User: I have a nanobody designed against the sulfurtransferase TusA from Alphaproteobacteria.

Target: MKDSVENYEIILDTSGTECPIPVLKARRLTSTLKDGTIVKIIATDPLAEADFQHYCSQSNYEYLSCHKQNGKIIIRYKFKNI

Starting binder: EVQVVESGGGLVQPGGSLRLSCAASGFSVSAPGIYMGWYRQAPGNQHERVAIILVDGSAYYPDSVKGRFTISRDNAKNTGYLQMNSLKSEDTAVYYCAAIDLPRYWAMYWGQGTQVTVSS

Predicted starting complex, target first:
């Protein structure tokens, strides 16, 4: 097993936007991401949790977490280059 | 081709009710990856999402309409609905139905809008 000790985390702030914009912004990033990159989404749309769960399921990415902090929704998932 | 067409708008007195309809064609309103939403725009304002329903039936509303508006779907008629109760003058706007097609890369399809006017 080869685990990189470098877990890239890319932050994408989608605050102030509503579905589908947060996912569209995340999808635009994929051409620049390395396999295994952690994407941290910052969102204010209450749909964001459901949107990114669906996006990850459809894209075969690993959904990691969702929590709320300071009125924002923070989502993490792992990008997979398939 | 994917289309949505709104109807049911009109003039109503404050405190009244209206039900808007959103007839869908080219897709199923119950398909797993279809969100349906209602948006409104008054002159001089930005669009406001007033309701959205996910495939699992979960619905979300902003505080401005929560408790007064209800989004729903009728799978047999392939139609979405917005029930608007306790209408206020600030609800006056053009109301648009939208479908978001997650399998088609979150493509968003808008209708032409239907006018709702709340006035004495």
């Amino acid at each position: 097993m080869k685990d990189s000790v470098e877990n890239y985390e890319i932050i994408l702030d989608t605050s102030g936007t509503e579905c589908p914009i947060p996912v569209l912004k995340a999808r635009r990033l994929t051409s620049t991401l390395k396999d295994g990159t952690i994407v941290k989404i910052i969102a204010t749309d209450p749909l964001a949790e459901a949107d990114f769960q669906h996006y990850c399921s459809q894209s075969n990415y690993e959904y990691l977490s969702c929590h709320k902090q300071n009125g924002k929704i923070i989502i993490r998932y792992k990008f997979k280059n398939i | 081709e994917v289309q949505v067409v709104e109807s049911g708008g009109g003039l109503v007195q404050p405190g009244g009710s209206l039900r808007l309809s959103c007839a869908a064609s080219g897709f199923s309103v119950s398909a797993p990856g279809i969100y349906m939403g209602w948006y409104r725009q008054a002159p001089g304002n930005q669009h406001e999402r007033v309701a959205i329903i996910l495939v699992d039936g979960s619905a979300y509303y902003p505080d401005s309409v929560k408790g007064r508006f209800t989004i729903s779907r009728d799978n047999a008629k392939n139609t979405g609905y917005l029930q608007m109760n306790s209408l206020k003058s600030e609800d006056t706007a053009v109301y648009y139905c939208a479908a978001i097609d997650l399998p088609r890369y979150w493509a968003m399809y808008w209708g032409q809008g239907t006018q709702v006017t709340v006035s004495s």

How does it sit?

Advisor: The binder's Ile52, Leu54 and Tyr60, in the CDR2 loop, gather around target Leu47. Its Tyr35 hydrogen-bonds to target Asp51, and its framework Arg49 forms a salt bridge with target Asp45. CDR3 covers target Pro20, Arg27, His54 and their neighbours. Numbering is sequential along each chain. Every structure here is predicted, and every verdict on binding is computed from those structures rather than measured.

User: The start is our baseline, and all swaps are in the binder. Ile52 touches target Leu47, while Leu102 contacts target His54 and Gln58. Assume Ile52 to Tyr and Leu102 to Val are introduced. Is binding predicted to drop?

Advisor: Yes, it is predicted to drop, so the baseline stays. No reliable pose emerges. Tyrosine may be too bulky or valine too short, but this trial cannot separate them.

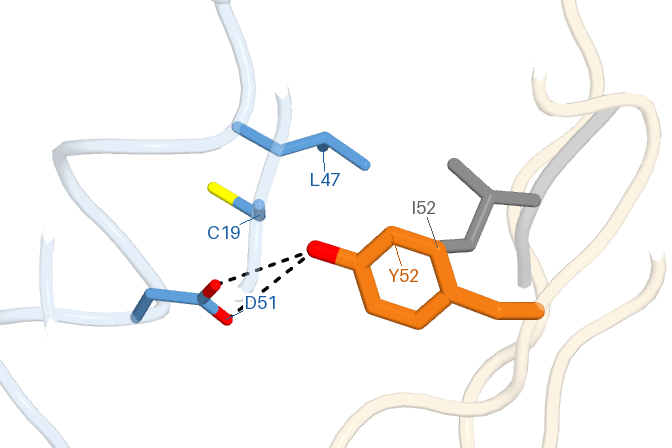
Ile52 to Tyr near target Cys19, Leu47 and Asp51, with the old side chain gray, the new one orange and target residues blue. Throughout, dashed lines are the polar contacts of just the one model drawn; the text counts only contacts that most of the models share.

User: Met108 rests on target Pro20. Claim: the Met108 to Leu variant and the baseline bind about equally. True or false?

Advisor: False; predicted binding is worse, and the binder's placement becomes uncertain. Branched leucine may fit the proline ring less easily than flexible methionine.

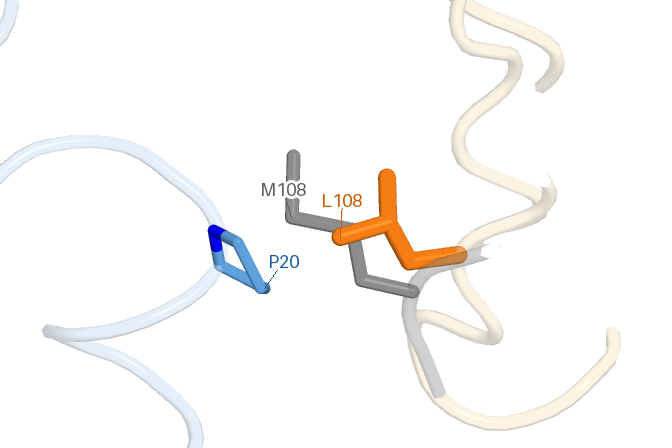
Met108 to Leu beside target Pro20.

User: Tyr105 lies against target Arg27 and hydrogen-bonds to it through the backbone. Is the Tyr105 to Gly variant worse at binding than the baseline?

Advisor: No, it is predicted to be far better and becomes the baseline. Gly105 keeps the backbone bond while giving up the packing. The tyrosine may sit awkwardly, with glycine letting the loop settle.

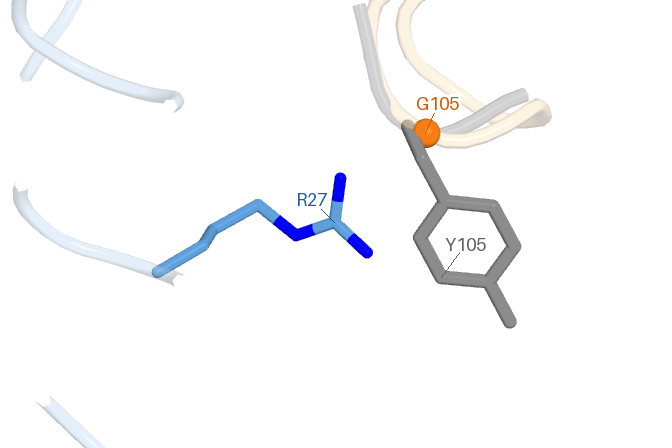
Tyr105 to Gly beside target Arg27.

User: Trp106 now touches target Cys19, Pro20, Val23, Asp51, His54 and Tyr55, and hydrogen-bonds to target Gln58. Does Trp106 to Phe reduce the binder's hold?

Advisor: Yes, the predicted hold is greatly reduced, with no dependable pose. Phenylalanine probably cannot fill this broad site, and it lacks tryptophan's ring NH for hydrogen bonding.

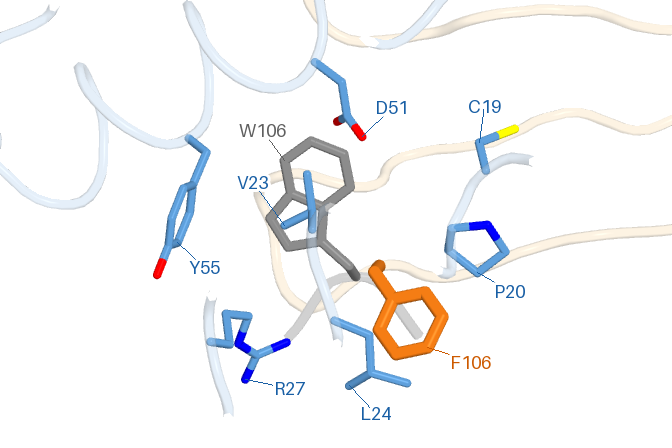
Trp106 to Phe among target Pro20, Val23, Asp51 and Tyr55.

User: Gly105 has its backbone bond to target Arg27. Assume Gly105 to Ile is introduced. Is binding predicted to drop?

Advisor: Yes, it is predicted to drop sharply. Ile105 touches target Arg27 but loses the hydrogen bond, and a new contact between binder Tyr35 and target Leu47 does not compensate. Branching so near the backbone may distort the loop.

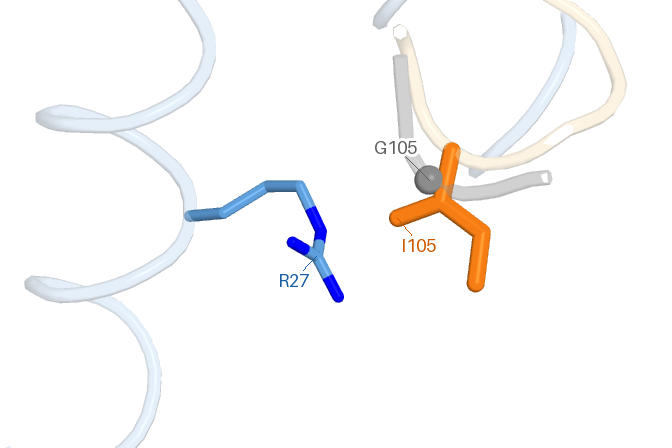
Gly105 to Ile beside target Arg27.

User: Val55, in CDR2, touches target His54 in this baseline. Claim: Val55 to Leu leaves binding about equal. True or false?

Advisor: False; the variant is expected to bind worse. Leu55 still meets target His54, so the extra bulk may simply crowd that spot.

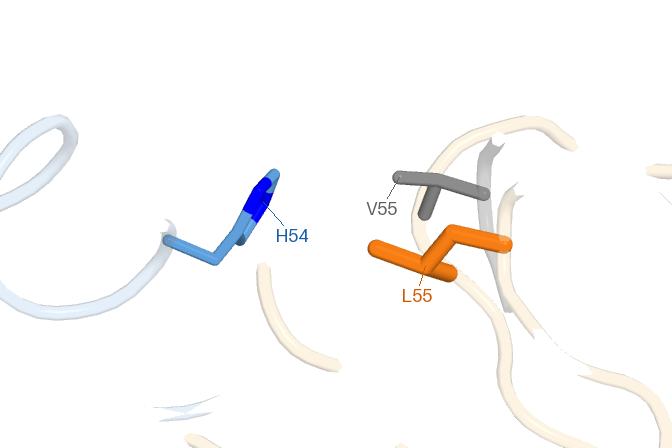
Val55 to Leu beside target His54.

User: Ile100, in CDR3, sits against target Cys19 and Pro20. Is the Ile100 to Phe variant worse at binding?

Advisor: Yes, it is predicted to be far worse, and it cannot be placed with confidence. A rigid aromatic ring is plausibly too large for the space.

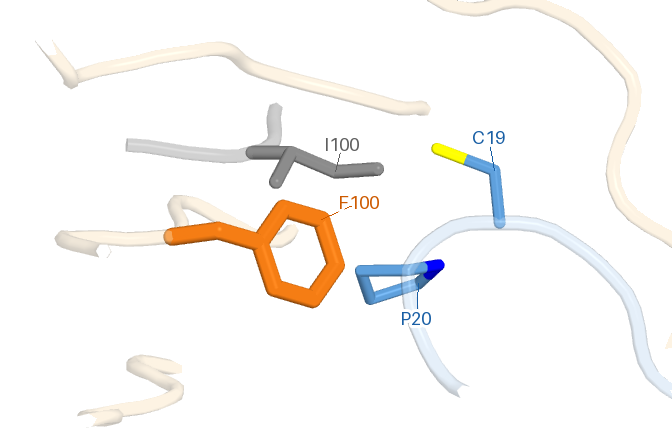
Ile100 to Phe near target Cys19 and Pro20.

User: Ile52 meets target Leu47, and Trp106 spans the patch around target Val23 and Tyr55. Does Ile52 to Trp with Trp106 to Leu loosen the hold?

Advisor: Yes, the computed hold is much weaker, with no trustworthy pose. Losing the large ring at 106 could suffice, judging by the phenylalanine trial, though bulk at 52 may contribute.

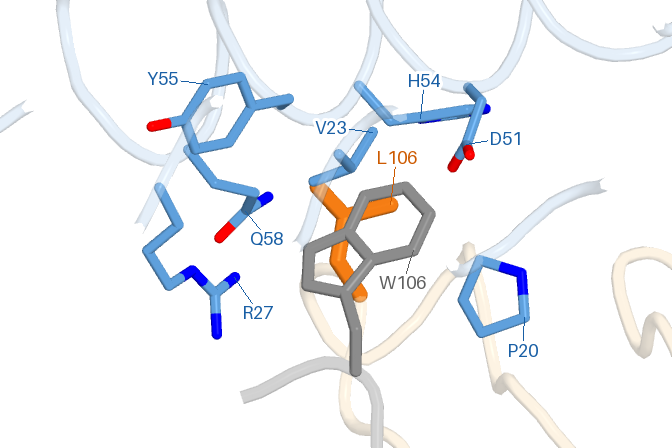
Trp106 to Leu among target Pro20, Val23, His54 and Tyr55.

User: Leu102 leans on target His54, and its backbone hydrogen-bonds to target Gln58. Assume Leu102 to His is introduced. Is binding predicted to drop?

Advisor: Yes, on this baseline it is predicted to drop steeply. The pose is too uncertain for contacts to explain why.

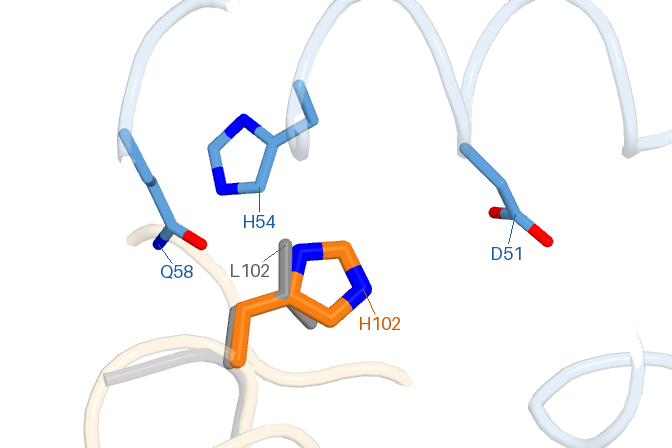
Leu102 to His near target Asp51, His54 and Gln58.

User: Back to Val55, which touches target His54. Claim: the Val55 to Gly variant binds about as well as the baseline. True or false?

Advisor: False; it is predicted to bind better, so the baseline now carries Gly55 and Gly105. Gly55 makes no consistent target contact. Since leucine hurts and glycine helps, removing the side chain may relieve crowding near target His54.

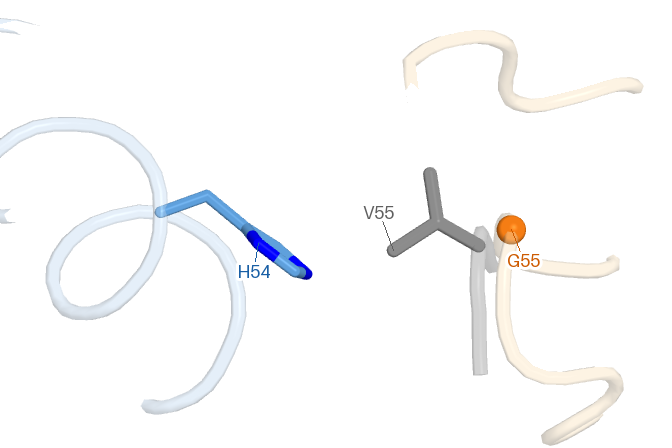
Val55 to Gly beside target His54.

User: Tyr60 covers target Pro46 and Leu47, while Pro103 only grazes target Gln58. Is a variant with Tyr60 to Leu and Pro103 to Ser worse at binding?

Advisor: Yes, it is modelled as worse. Both new residues keep those contacts, but others shift. Binder Trp106 gains a hydrogen bond to target Asp51 and packing against target Gln58, while leaving target Cys19. Binder Tyr35 loses target His54, and binder Arg49 loses target Leu47. A smaller surface at 60 or a looser loop at 103 could be responsible.

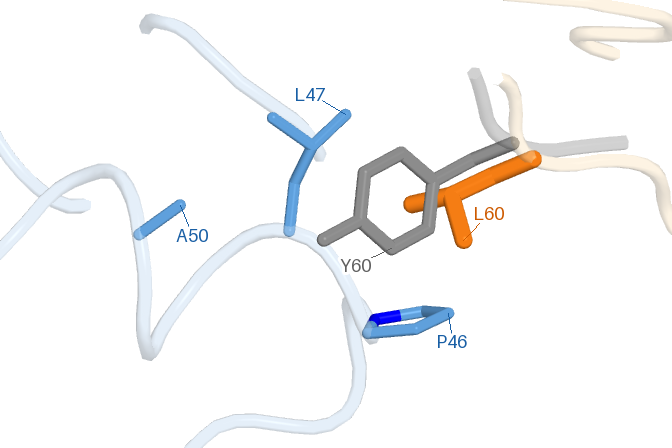
Tyr60 to Leu near target Pro46, Leu47 and Ala50.

User: Leu102 still contacts target His54 and Gln58. With Gly55 in place, does Leu102 to His reduce the hold?

Advisor: No, the predicted hold is about the same, and the baseline keeps leucine. His102 preserves both contacts and adds another hydrogen bond to target Gln58. Only position 55 differs from the earlier histidine trial, so glycine there may leave room for the ring.

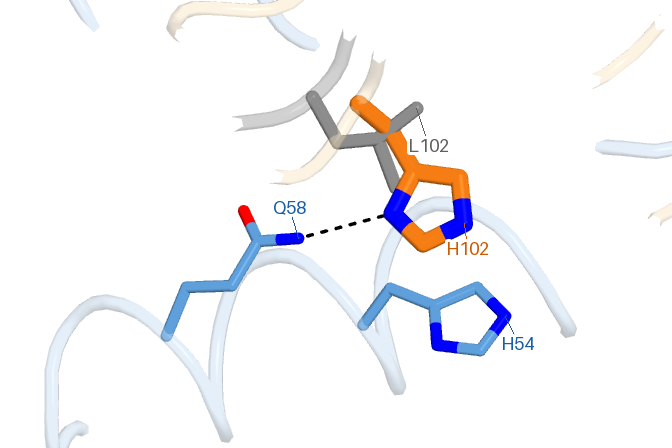
Leu102 to His beside target His54 and Gln58.

User: Ile52 touches target Leu47, and Gly105 bonds to target Arg27. Assume Ile52 to Leu and Gly105 to Leu are introduced. Is binding predicted to drop?

Advisor: Yes, a large drop is predicted, with no convincing pose. Leucine at 105 may fit poorly, as isoleucine seems to, but neither swap is tested alone.

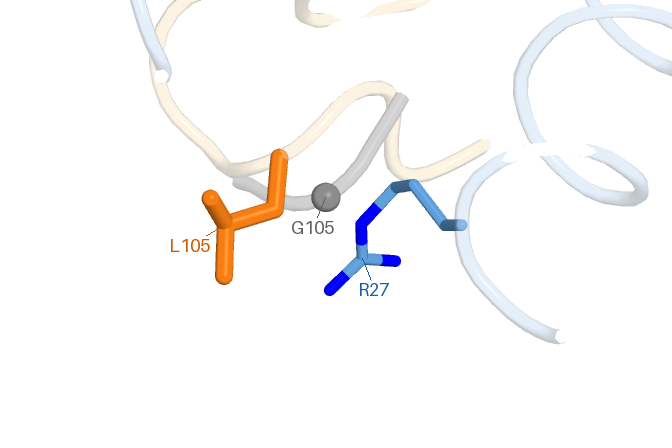
Gly105 to Leu beside target Arg27.

User: Ile52 and Leu54 both press on target Leu47. Claim: Ile52 to Val with Leu54 to Ile leaves binding about equal. True or false?

Advisor: True, predicted binding is about equal, and the baseline stays. Both replacements still reach target Leu47, suggesting that this patch accepts modest changes among aliphatic side chains.

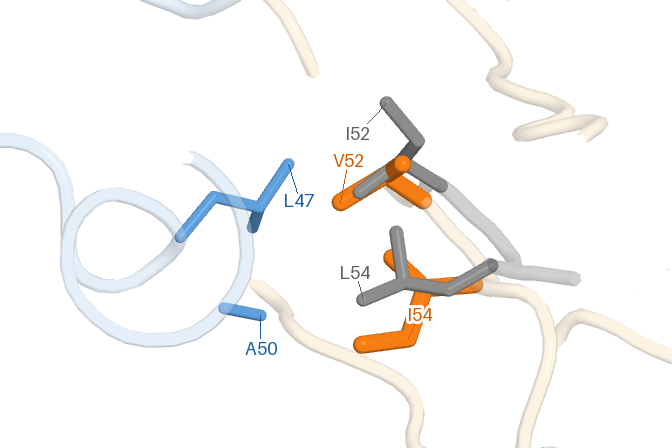
Leu54 to Ile and Ile52 to Val near target Leu47 and Ala50.

User: Trp106 fills its broad site, sharing target Pro20 with binder Met108. Is a variant with Trp106 to Phe and Met108 to Gln worse at binding?

Advisor: Yes, it is predicted to be much worse, and its placement is unreliable. Phenylalanine alone already carries a large penalty, so the effect of polar glutamine is unclear.

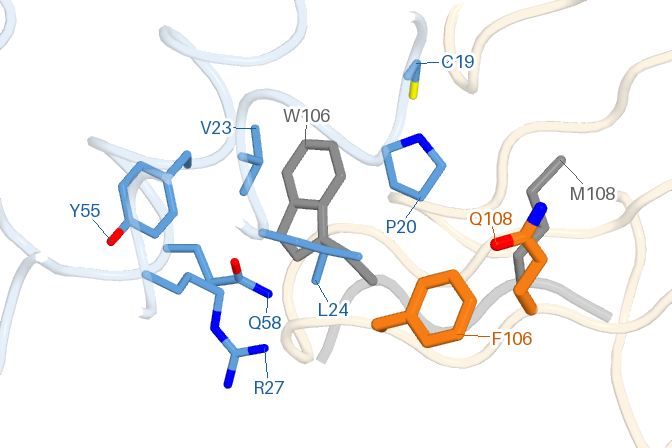
Trp106 to Phe and Met108 to Gln, laid onto the earlier design's pose, near target Pro20, Val23 and Tyr55.

User: Met36, in CDR1, has no lasting target contact, and Gly105 bonds to target Arg27. Does Met36 to Leu with Gly105 to Trp reduce the hold?

Advisor: No, the predicted hold becomes firmer, and both swaps join the baseline. Leu36 stays off the target, while Trp105 trades the backbone bond for packing against target Arg27 and Tyr55. Binder Trp106 moves its hydrogen bond from target Gln58 to Asp51 and leaves target Cys19, and binder Ile100 leaves target Pro20. Tryptophan's broad face suits arginine and aromatic neighbours, which may explain the gain, though Leu36 could help indirectly.

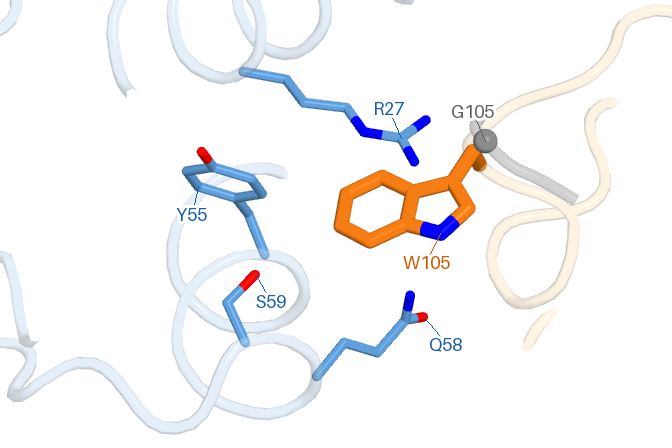
Gly105 to Trp among target Arg27, Tyr55, Gln58 and Ser59.

User: Leu54 rests on target Leu47. Assume Leu54 to Ile is introduced alone. Is binding predicted to drop?

Advisor: No, it is predicted to stay level, and Leu54 remains. Isoleucine keeps the contact, probably because it offers similar size and hydrophobicity.

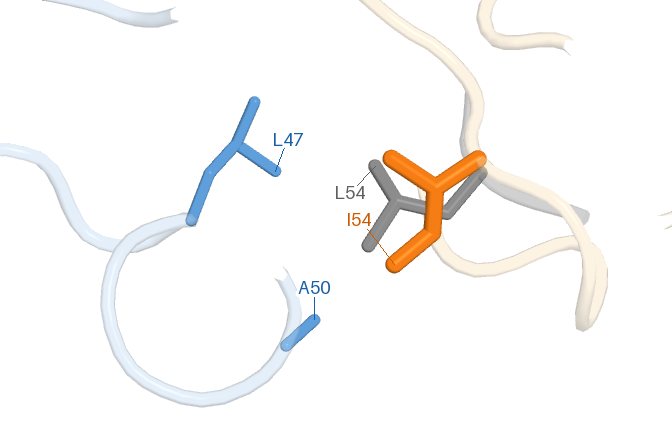
Leu54 to Ile near target Leu47 and Ala50.

User: Leu54 touches target Leu47, and Trp105 touches target Arg27 and Tyr55. Claim: Leu54 to Asp with Trp105 to Tyr leaves binding about equal. True or false?

Advisor: False; predicted binding is far worse. Asp54 still meets target Leu47, but binder Arg49 no longer does, and Tyr105 reaches only target Arg27. A charge against a hydrophobic patch and the lost aromatic contact may both be costly.

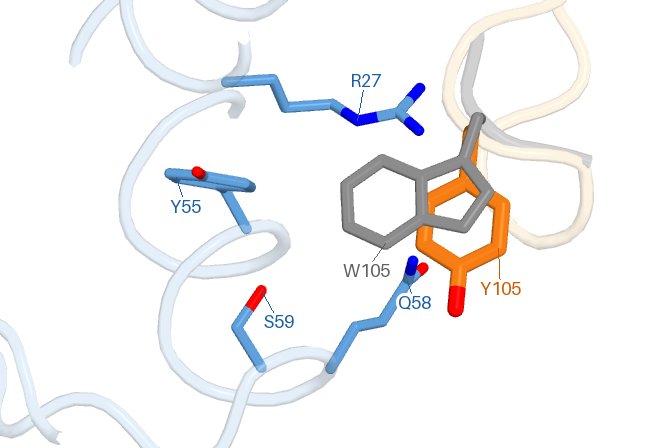
Trp105 to Tyr among target Arg27, Tyr55, Gln58 and Ser59.

User: Tyr35 lies against target Cys19 and Leu47 and hydrogen-bonds to target Asp51. Is the Tyr35 to Gln variant worse at binding?

Advisor: Yes, it is predicted to be worse, so tyrosine stays. Gln35 keeps the hydrogen bond but loses both packing contacts, suggesting that the ring itself matters.

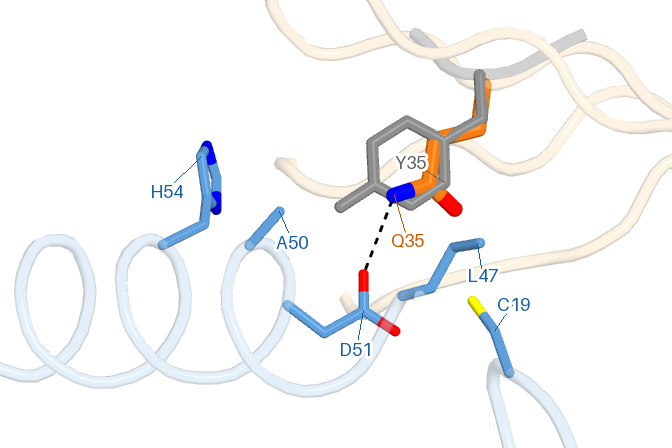
Tyr35 to Gln near target Cys19, Leu47 and Asp51.

User: Which design comes out best overall?

Advisor: The one carrying Met36 to Leu, Val55 to Gly and Tyr105 to Trp. It is predicted to bind far better than the start, with a confidently modelled interface.

Final binder: EVQVVESGGGLVQPGGSLRLSCAASGFSVSAPGIYLGWYRQAPGNQHERVAIILGDGSAYYPDSVKGRFTISRDNAKNTGYLQMNSLKSEDTAVYYCAAIDLPRWWAMYWGQGTQVTVSS

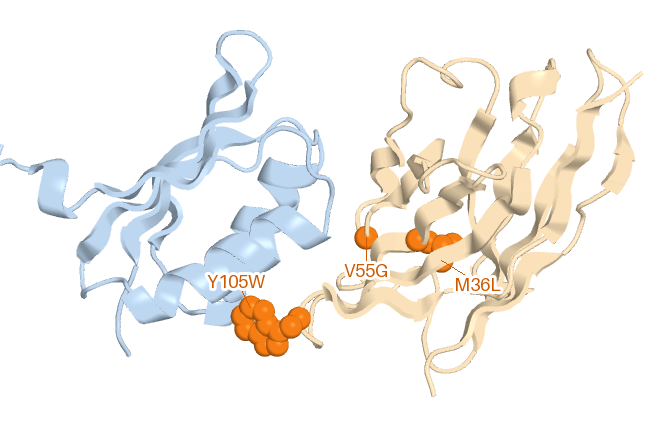
The final complex, with the target pale blue, the binder pale orange and side chains that differ from the start as orange spheres.

User: What does this target want from a binder?

Advisor: The predictions favor Trp106 against the helical patch around target Pro20, Val23 and Tyr55, supported by binder Met108 and Leu102. Around target Leu47, they favor medium aliphatic side chains at binder positions 52 and 54, probably tyrosine at 60, and Tyr35 for both its ring and its bond to target Asp51. Binder Arg49 keeps its salt bridge to target Asp45, though no swap tests it.

At binder position 105, glycine does well, and tryptophan reaching target Arg27 and Tyr55 does better when paired with Leu36. Position 55 does best as glycine, which also makes histidine tolerable at 102. The predictions argue against shrinking Trp106, enlarging residues 55 or 100, or placing isoleucine at 105 or leucine at 108. Less certainly, since the evidence comes from paired swaps, they also disfavor aromatics at 52 and a negative charge at 54.